Researcher: The target is a HIT family protein from Streptococcus pneumoniae: MNDTNKNQYFVYEFDTSFVEMSYSQFFEGYCILFSKEPYPSLSDMPMEFRKEFLMEMSILGDAMLEVLNAYRINYDILGNSTPVLHAHLFPRYMWKRKREEKL

The starting nanobody, numbered sequentially, is: DVQLVESGGGLVQPGGSLRLSCAASGDISHAIYVGWYRQAPGKQRELVATIVGRFRPLYADSVKGRFTISRDNAKNTVYLQMNSLRPEDTAVYYCNALFLDPDPEEVDYWGQGTLVTVSS

Backbone model:
């Protein structure tokens, strides 16, 4: 039986992508941005679509900075075998900065 | 570790139906995606259907309109309803789920597969 609406997290749609706020106890405020079309990588995206997707990713990052009181967004595009390109957006917080300064 | 176990495969005539199930040993509600792949003898494994994020199904063109993916997070189970089956749907069907671990790294889990044979 399908459980529609169990995913009550914030979801937003852009023209070429959609956003889910992934609930994770490890990554506060973390979002995933999914391509609406089934391109497995950035390099597989037609250039016009790719430009729009990357613009949408940056707009999401800016919104997250404004809302979450984060000092930086880390953008990770991973996946060797994914059917749909997605980006992980990790907000970084000042109260966690000591570990990052070791880098 | 998450274990995925497929069931529901078998022999069916063209035009028939099967329902595949994938039972997960761990919580799949936070998977980046869950889905079904298939591999016919001598061919590369191909995507059949996936749920992208929490609700968005995606189908290979060859199965669109005939197959329906769904999941029941309370039962930790993913389903593939296969209707109007054709001989070219004959394959081993694999369940797959992708997670993000705390490092973070993406981790794929795969079932061992269930055979579907469509033959008159």
């Amino acid at each position: 039986m399908n459980d529609t609406n169990k995913n009550q997290y914030f979801v937003y749609e852009f023209d070429t992508s959609f956003v889910e706020m992934s609930y994770s106890q490890f990554f506060e405020g973390y979002c995933i941005l999914f391509s609406k079309e089934p391109y497995p990588s950035l390099s597989d995206m037609p250039m016009e679509f790719r430009k729009e997707f990357l613009m949408e990713m940056s707009i999401l990052g800016d919104a997250m900075l404004e809302v979450l009181n984060a000092y930086r967004i880390n953008y990770d595009i991973l996946g060797n075998s994914t059917p749909v390109l997605h980006a992980h957006l990790f907000p970084r917080y000042m109260w966690k900065r000591k570990r990052e300064e070791k880098l | 570790d998450v274990q995925l176990v497929e069931s529901g495969g078998g022999l069916v005539q063209p035009g028939g139906s099967l329902r595949l199930s994938c039972a997960a040993s761990g919580d799949i509600s936070h998977a980046i995606y869950v889905g079904w792949y298939r591999q016919a003898p001598g061919k590369q494994r191909e995507l059949v259907a996936t749920i992208v994020g929490r609700f968005r199904p995606l189908y290979a063109d060859s199965v669109k309109g005939r197959f329906t993916i769904s999941r029941d997070n309370a039962k930790n189970t993913v389903y593939l309803q296969m209707n109007s089956l054709r001989p070219e749907d004959t394959a081993v069907y694999y369940c797959n789920a992708l997670f993000l671990d705390p490092d973070p790294e993406e981790v794929d889990y795969w079932g061992q597969g269930t055979l579907v044979t469509v033959s008159s």

Modeller: All structures and binding effects here come from prediction, not laboratory measurement.

Researcher: Assume the binder takes I32V/L58Y/E106D. Is binding predicted to drop?

Modeller: Yes, sharply. Binder I32 lay against target F34, H86 and H88, L58 against P38, and E106 hydrogen-bonded to both histidines. Shortening two side chains may break those contacts, but the variant cannot be placed reliably, and no substitution can be singled out.

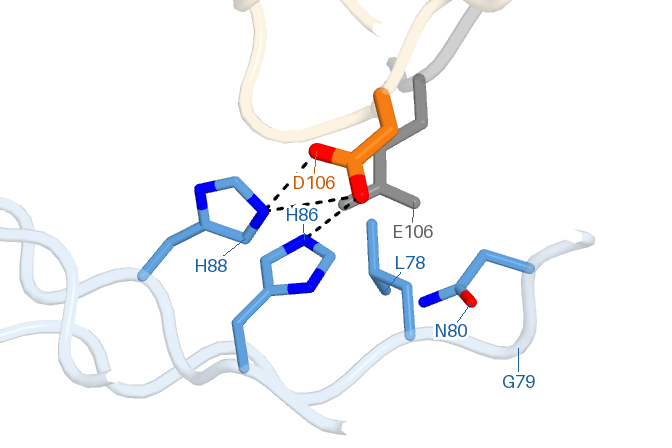
E106D near target H86 and H88, with the old side chain gray, the new orange and target residues blue. These views use one predicted model apiece and draw its polar contacts as dashes; the text follows the consensus of the predictions, so the two can differ.

Researcher: Does G53P/F55L/R56G hold the target more tightly?

Modeller: Seemingly not; its predicted grip is far looser, with no dependable pose. In CDR2, G53 grazed target E20 and F34, F55 touched V11, and R56 formed a salt bridge with E13. Proline and glycine could also reshape the loop.

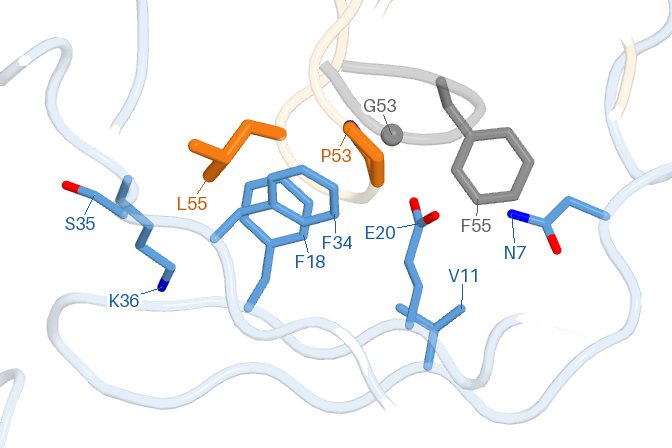
F55L and G53P, overlaid on the earlier pose, near target V11, E20 and F34.

Researcher: How does binding shift, if at all, with E106R?

Modeller: Downward, in the prediction. In CDR3, arginine keeps a hydrogen bond to target H88 but loses those to H86 and the G79 backbone, while binder L100 leaves target H88 and F90. Glutamate's carboxylate probably suits the histidine pair better.

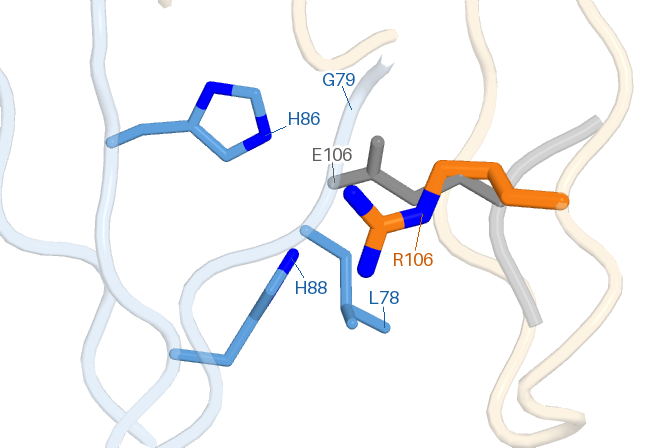
E106R near target G79, H86 and H88.

Researcher: Would P104G bind better or worse than the running best?

Modeller: Better, as modelled, so it carries forward. Proline rested on target F27 and F90, which glycine only brushes. Contacts don't explain the gain; perhaps a freer CDR3 settles more comfortably.

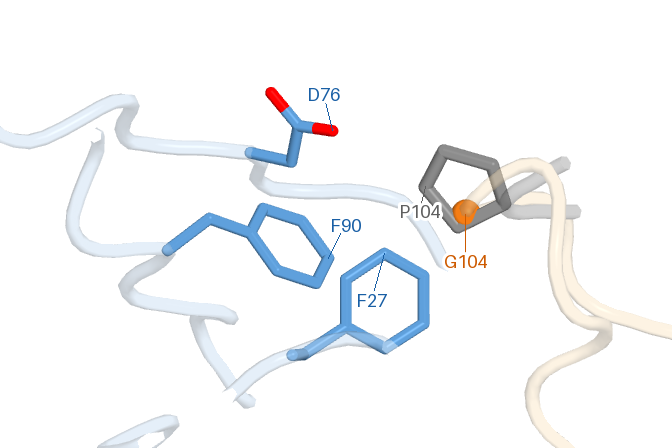
P104G near target F27, D76 and F90.

Researcher: True or false: with F55Y, the binder falls behind the running best.

Modeller: False; predicted binding is about equal. Either ring lies against target V11, and the hydroxyl adds no apparent partner. F55 stays.

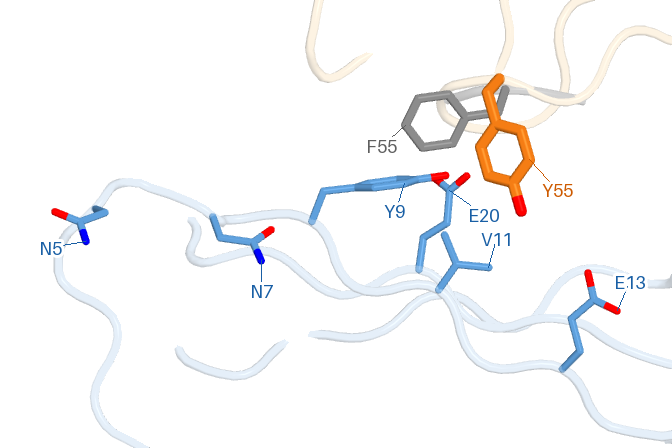
F55Y near target V11.

Researcher: Suppose we introduce G53V/L100M/P102M. Is binding predicted to fall?

Modeller: Yes, steeply. V53 now meets target Y9 and E20, and M102 keeps proline's contact with F26, but M100 trades F27 and Y30 for H88. Binder I32, V52 and L58 each lose a contact too. Added bulk may unseat the loops, though the cause isn't isolated.

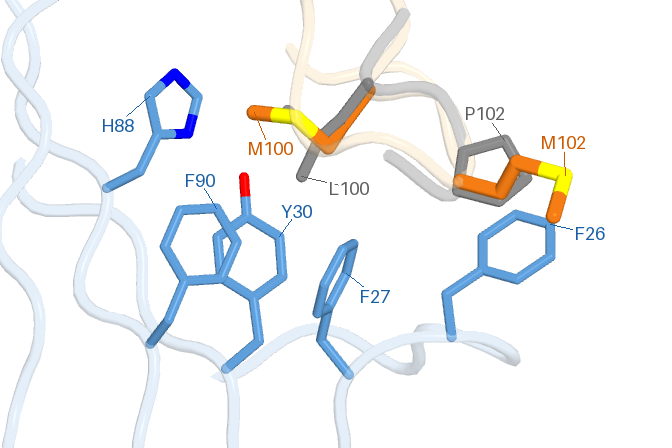
L100M and P102M near target F26, F27, Y30 and F90.

Researcher: Does H30N/L98N grip more tightly?

Modeller: Seemingly yes, by prediction, and both are kept. In CDR1, H30 had no stable partner, whereas N30 grazes target S22 and Y23. N98 gives up leucine's faint touch on target H86, and binder E106 loses its bond to the G79 backbone. These contacts leave the improvement unexplained.

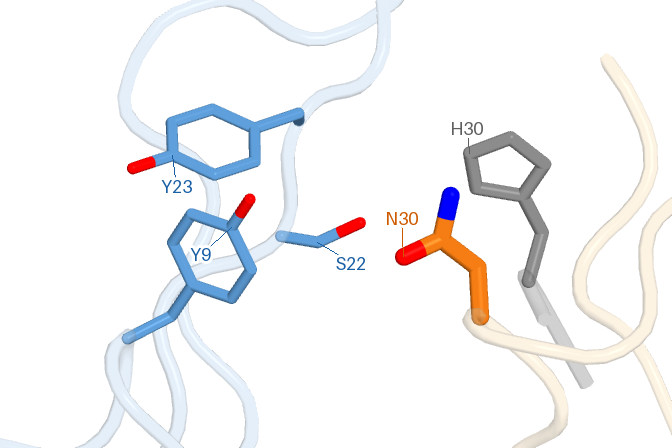
H30N near target S22 and Y23.

Researcher: Can you tell me how binding shifts with R54Y/G104S?

Modeller: It is predicted to weaken. Y54 retains target Y9 and the backbone hydrogen bond to E20, but no longer packs against E20. S104 meets target F90, possibly at the cost of glycine's flexibility. Either could be responsible.

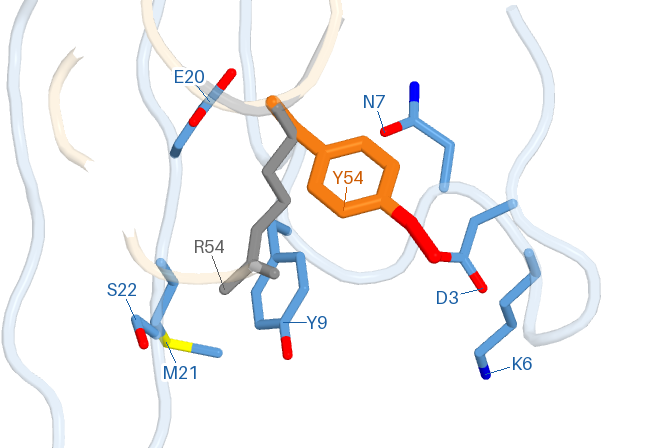
R54Y near target Y9 and E20.

Researcher: Is R56Y better or worse than the running best?

Modeller: Worse, in the model. Tyrosine still lies against target F18 but cannot form the salt bridge with E13, suggesting that packing alone is insufficient here.

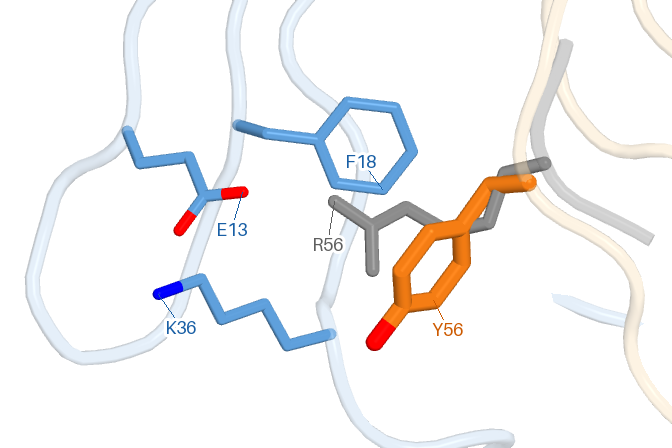
R56Y near target E13 and F18.

Researcher: True or false: Y33R binds less well than the running best.

Modeller: True, as predicted. The CDR1 tyrosine covered target T82 and P83. Arginine hydrogen-bonds to S81 and T82 but leaves P83, which binder L58 picks up. A long, charged side chain may fit poorly against this uncharged loop, despite the added bonds.

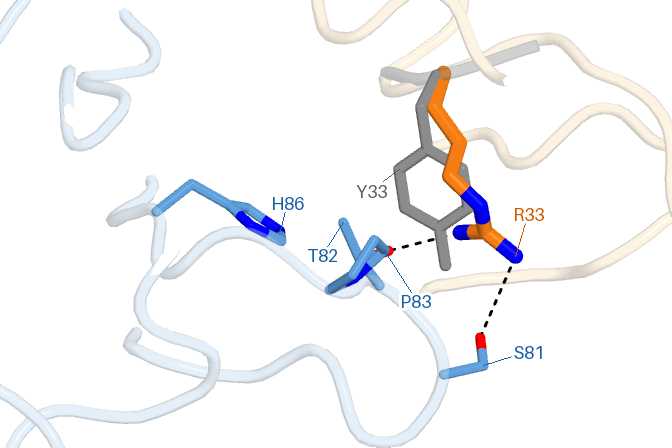
Y33R near target S81, T82 and P83.

Researcher: Assume R54I goes in. Is binding predicted to drop?

Modeller: No, it should stay level. Isoleucine preserves the packing on target Y9 and E20 and the backbone hydrogen bond, so arginine's charge appears dispensable. The running best stands.

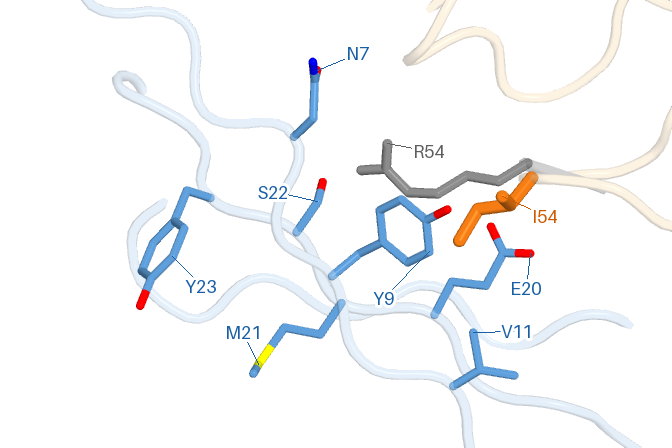
R54I near target Y9 and E20.

Researcher: Does R54I/D101N hold on more tightly?

Modeller: Seemingly not; its predicted grip is similar, and neither is kept. I54 behaves as before, while binder residue 101 only skims target F27, charged or neutral.

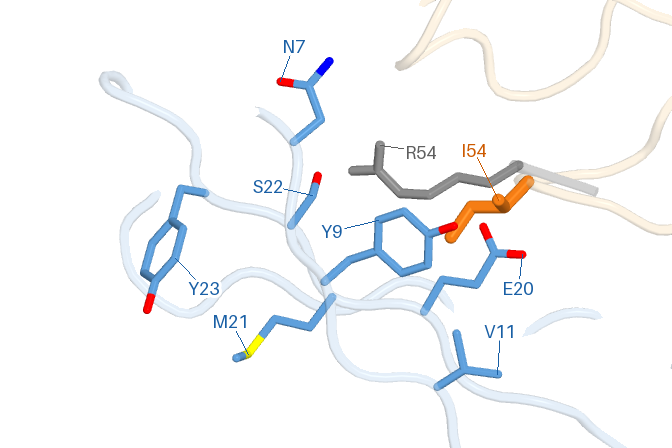
R54I near target Y9, E20 and M21.

Researcher: What shift, if any, comes with P102R?

Modeller: Essentially none in predicted binding. Arginine lies against target F26 as proline did, presumably using its hydrocarbon stem. P102 remains in the running best.

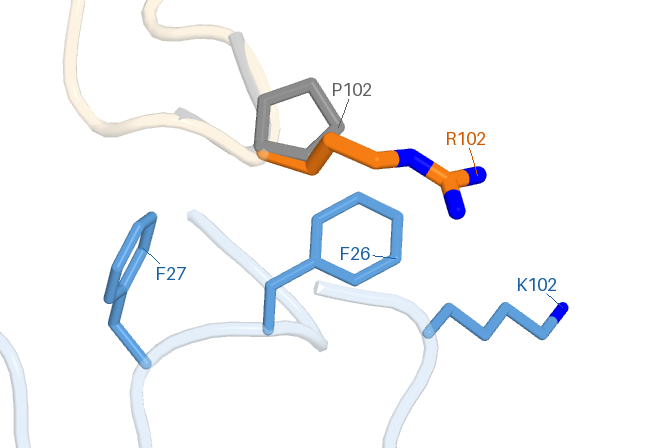
P102R near target F26 and F27.

Researcher: Would R54N do better or worse than the running best?

Modeller: Worse, by prediction. The backbone hydrogen bond to target E20 survives, but packing against Y9 and E20 disappears. Short, polar asparagine probably lacks the nonpolar surface that arginine and isoleucine supply.

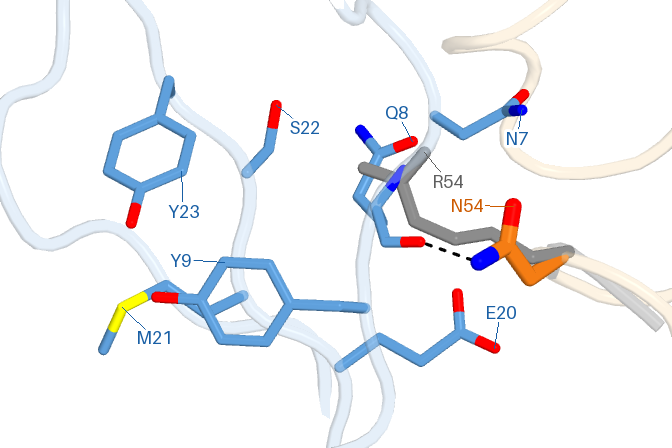
R54N near target Y9 and E20.

Researcher: True or false: V52T/R56S/L100R falls short of the running best.

Modeller: True; it is predicted to bind far less well, in a shifted pose. T52 loses target V84, and S56 loses E13 and F18. R100 gains a salt bridge with target D76 but abandons F27, Y30 and F90. The new polar contacts apparently cannot repay the combined losses.

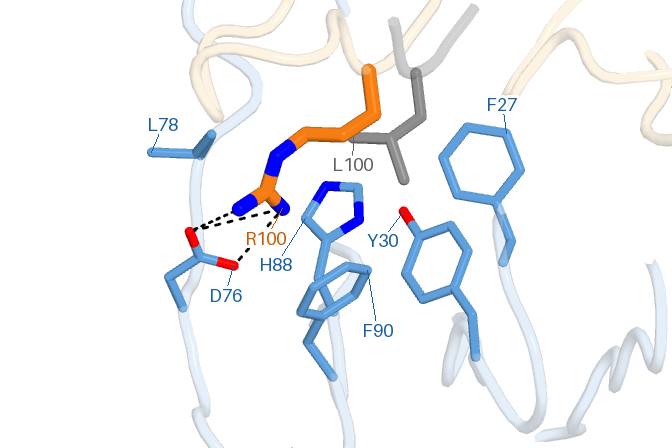
L100R near target F27, Y30, D76 and F90.

Researcher: Suppose we make Y33S/R54I/P102R. Is binding predicted to drop?

Modeller: No, it's predicted to rise, and all three carry forward. S33 gives up target P83 but hydrogen-bonds to T82. Binder I32 now reaches T82, T50 meets P83, and framework Y37 bonds to the S81 backbone. I54 and R102 preserve their predecessors' contacts and were each neutral alone. Serine may therefore let the target loop nestle closer, though Y33S is never tested by itself.

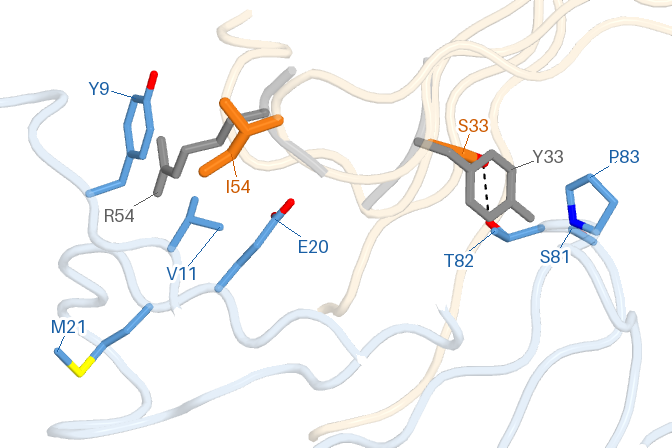
R54I near target Y9 and E20, and Y33S near target T82 and P83.

Researcher: Does S33I/R56Y hold the target more tightly?

Modeller: Seemingly not; its predicted grip loosens greatly. I33 touches target P83 but loses the T82 hydrogen bond, and binder Y37 loses its bond to S81. Y56 keeps target F18 but drops the bonds arginine was now making to the S35 and K36 backbone. R56Y already hurt alone, so isoleucine's share is uncertain.

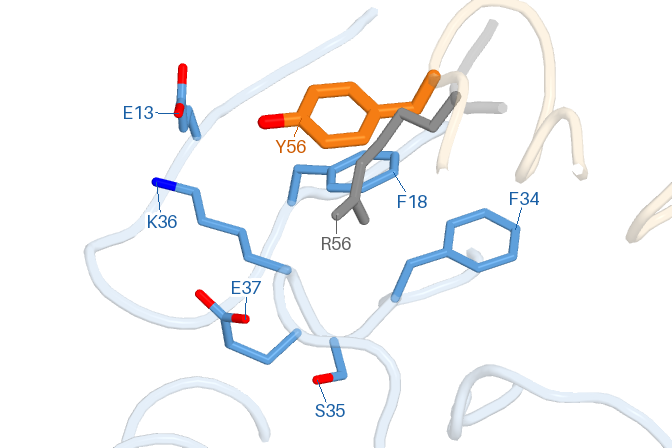
R56Y near target F18, S35 and K36.

Researcher: Which design is best overall?

Modeller: The one carrying H30N/Y33S/R54I/L98N/P102R/P104G, predicted to bind far better than the start, with a confidently modelled interface: DVQLVESGGGLVQPGGSLRLSCAASGDISNAISVGWYRQAPGKQRELVATIVGIFRPLYADSVKGRFTISRDNAKNTVYLQMNSLRPEDTAVYYCNANFLDRDGEEVDYWGQGTLVTVSS

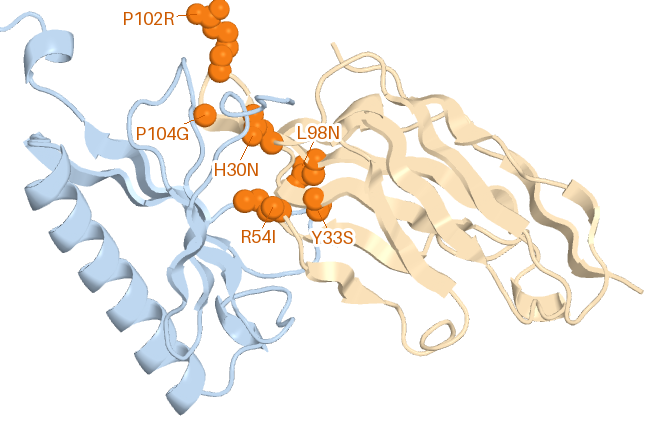
The final complex, with the target pale blue, the binder pale orange and side chains that differ from the start as orange spheres.

Researcher: What does this target want from a binder?

Modeller: The predictions favor a nonpolar core: binder I32 against target F34, H86 and H88, V52 against F34 and V84, and L100 among F27, Y30 and F90, although these positions changed only in combinations. Around it, they favor glutamate at binder 106 for the two histidines, arginine at 56 for polar bonds beside target F18, and isoleucine or arginine at 54 to cover target Y9 and E20.

Glycine is favored over proline at binder 104. Small polar residues at 30, 33 and 98 accompany the gains and finish hydrogen-bonded to target S22 or T82, while 55, 101 and 102 tolerate some change.

The predictions argue against arginine at binder 33 or 106, asparagine at 54 and tyrosine at 56, and against assuming that an extra hydrogen bond or salt bridge will make up for lost packing.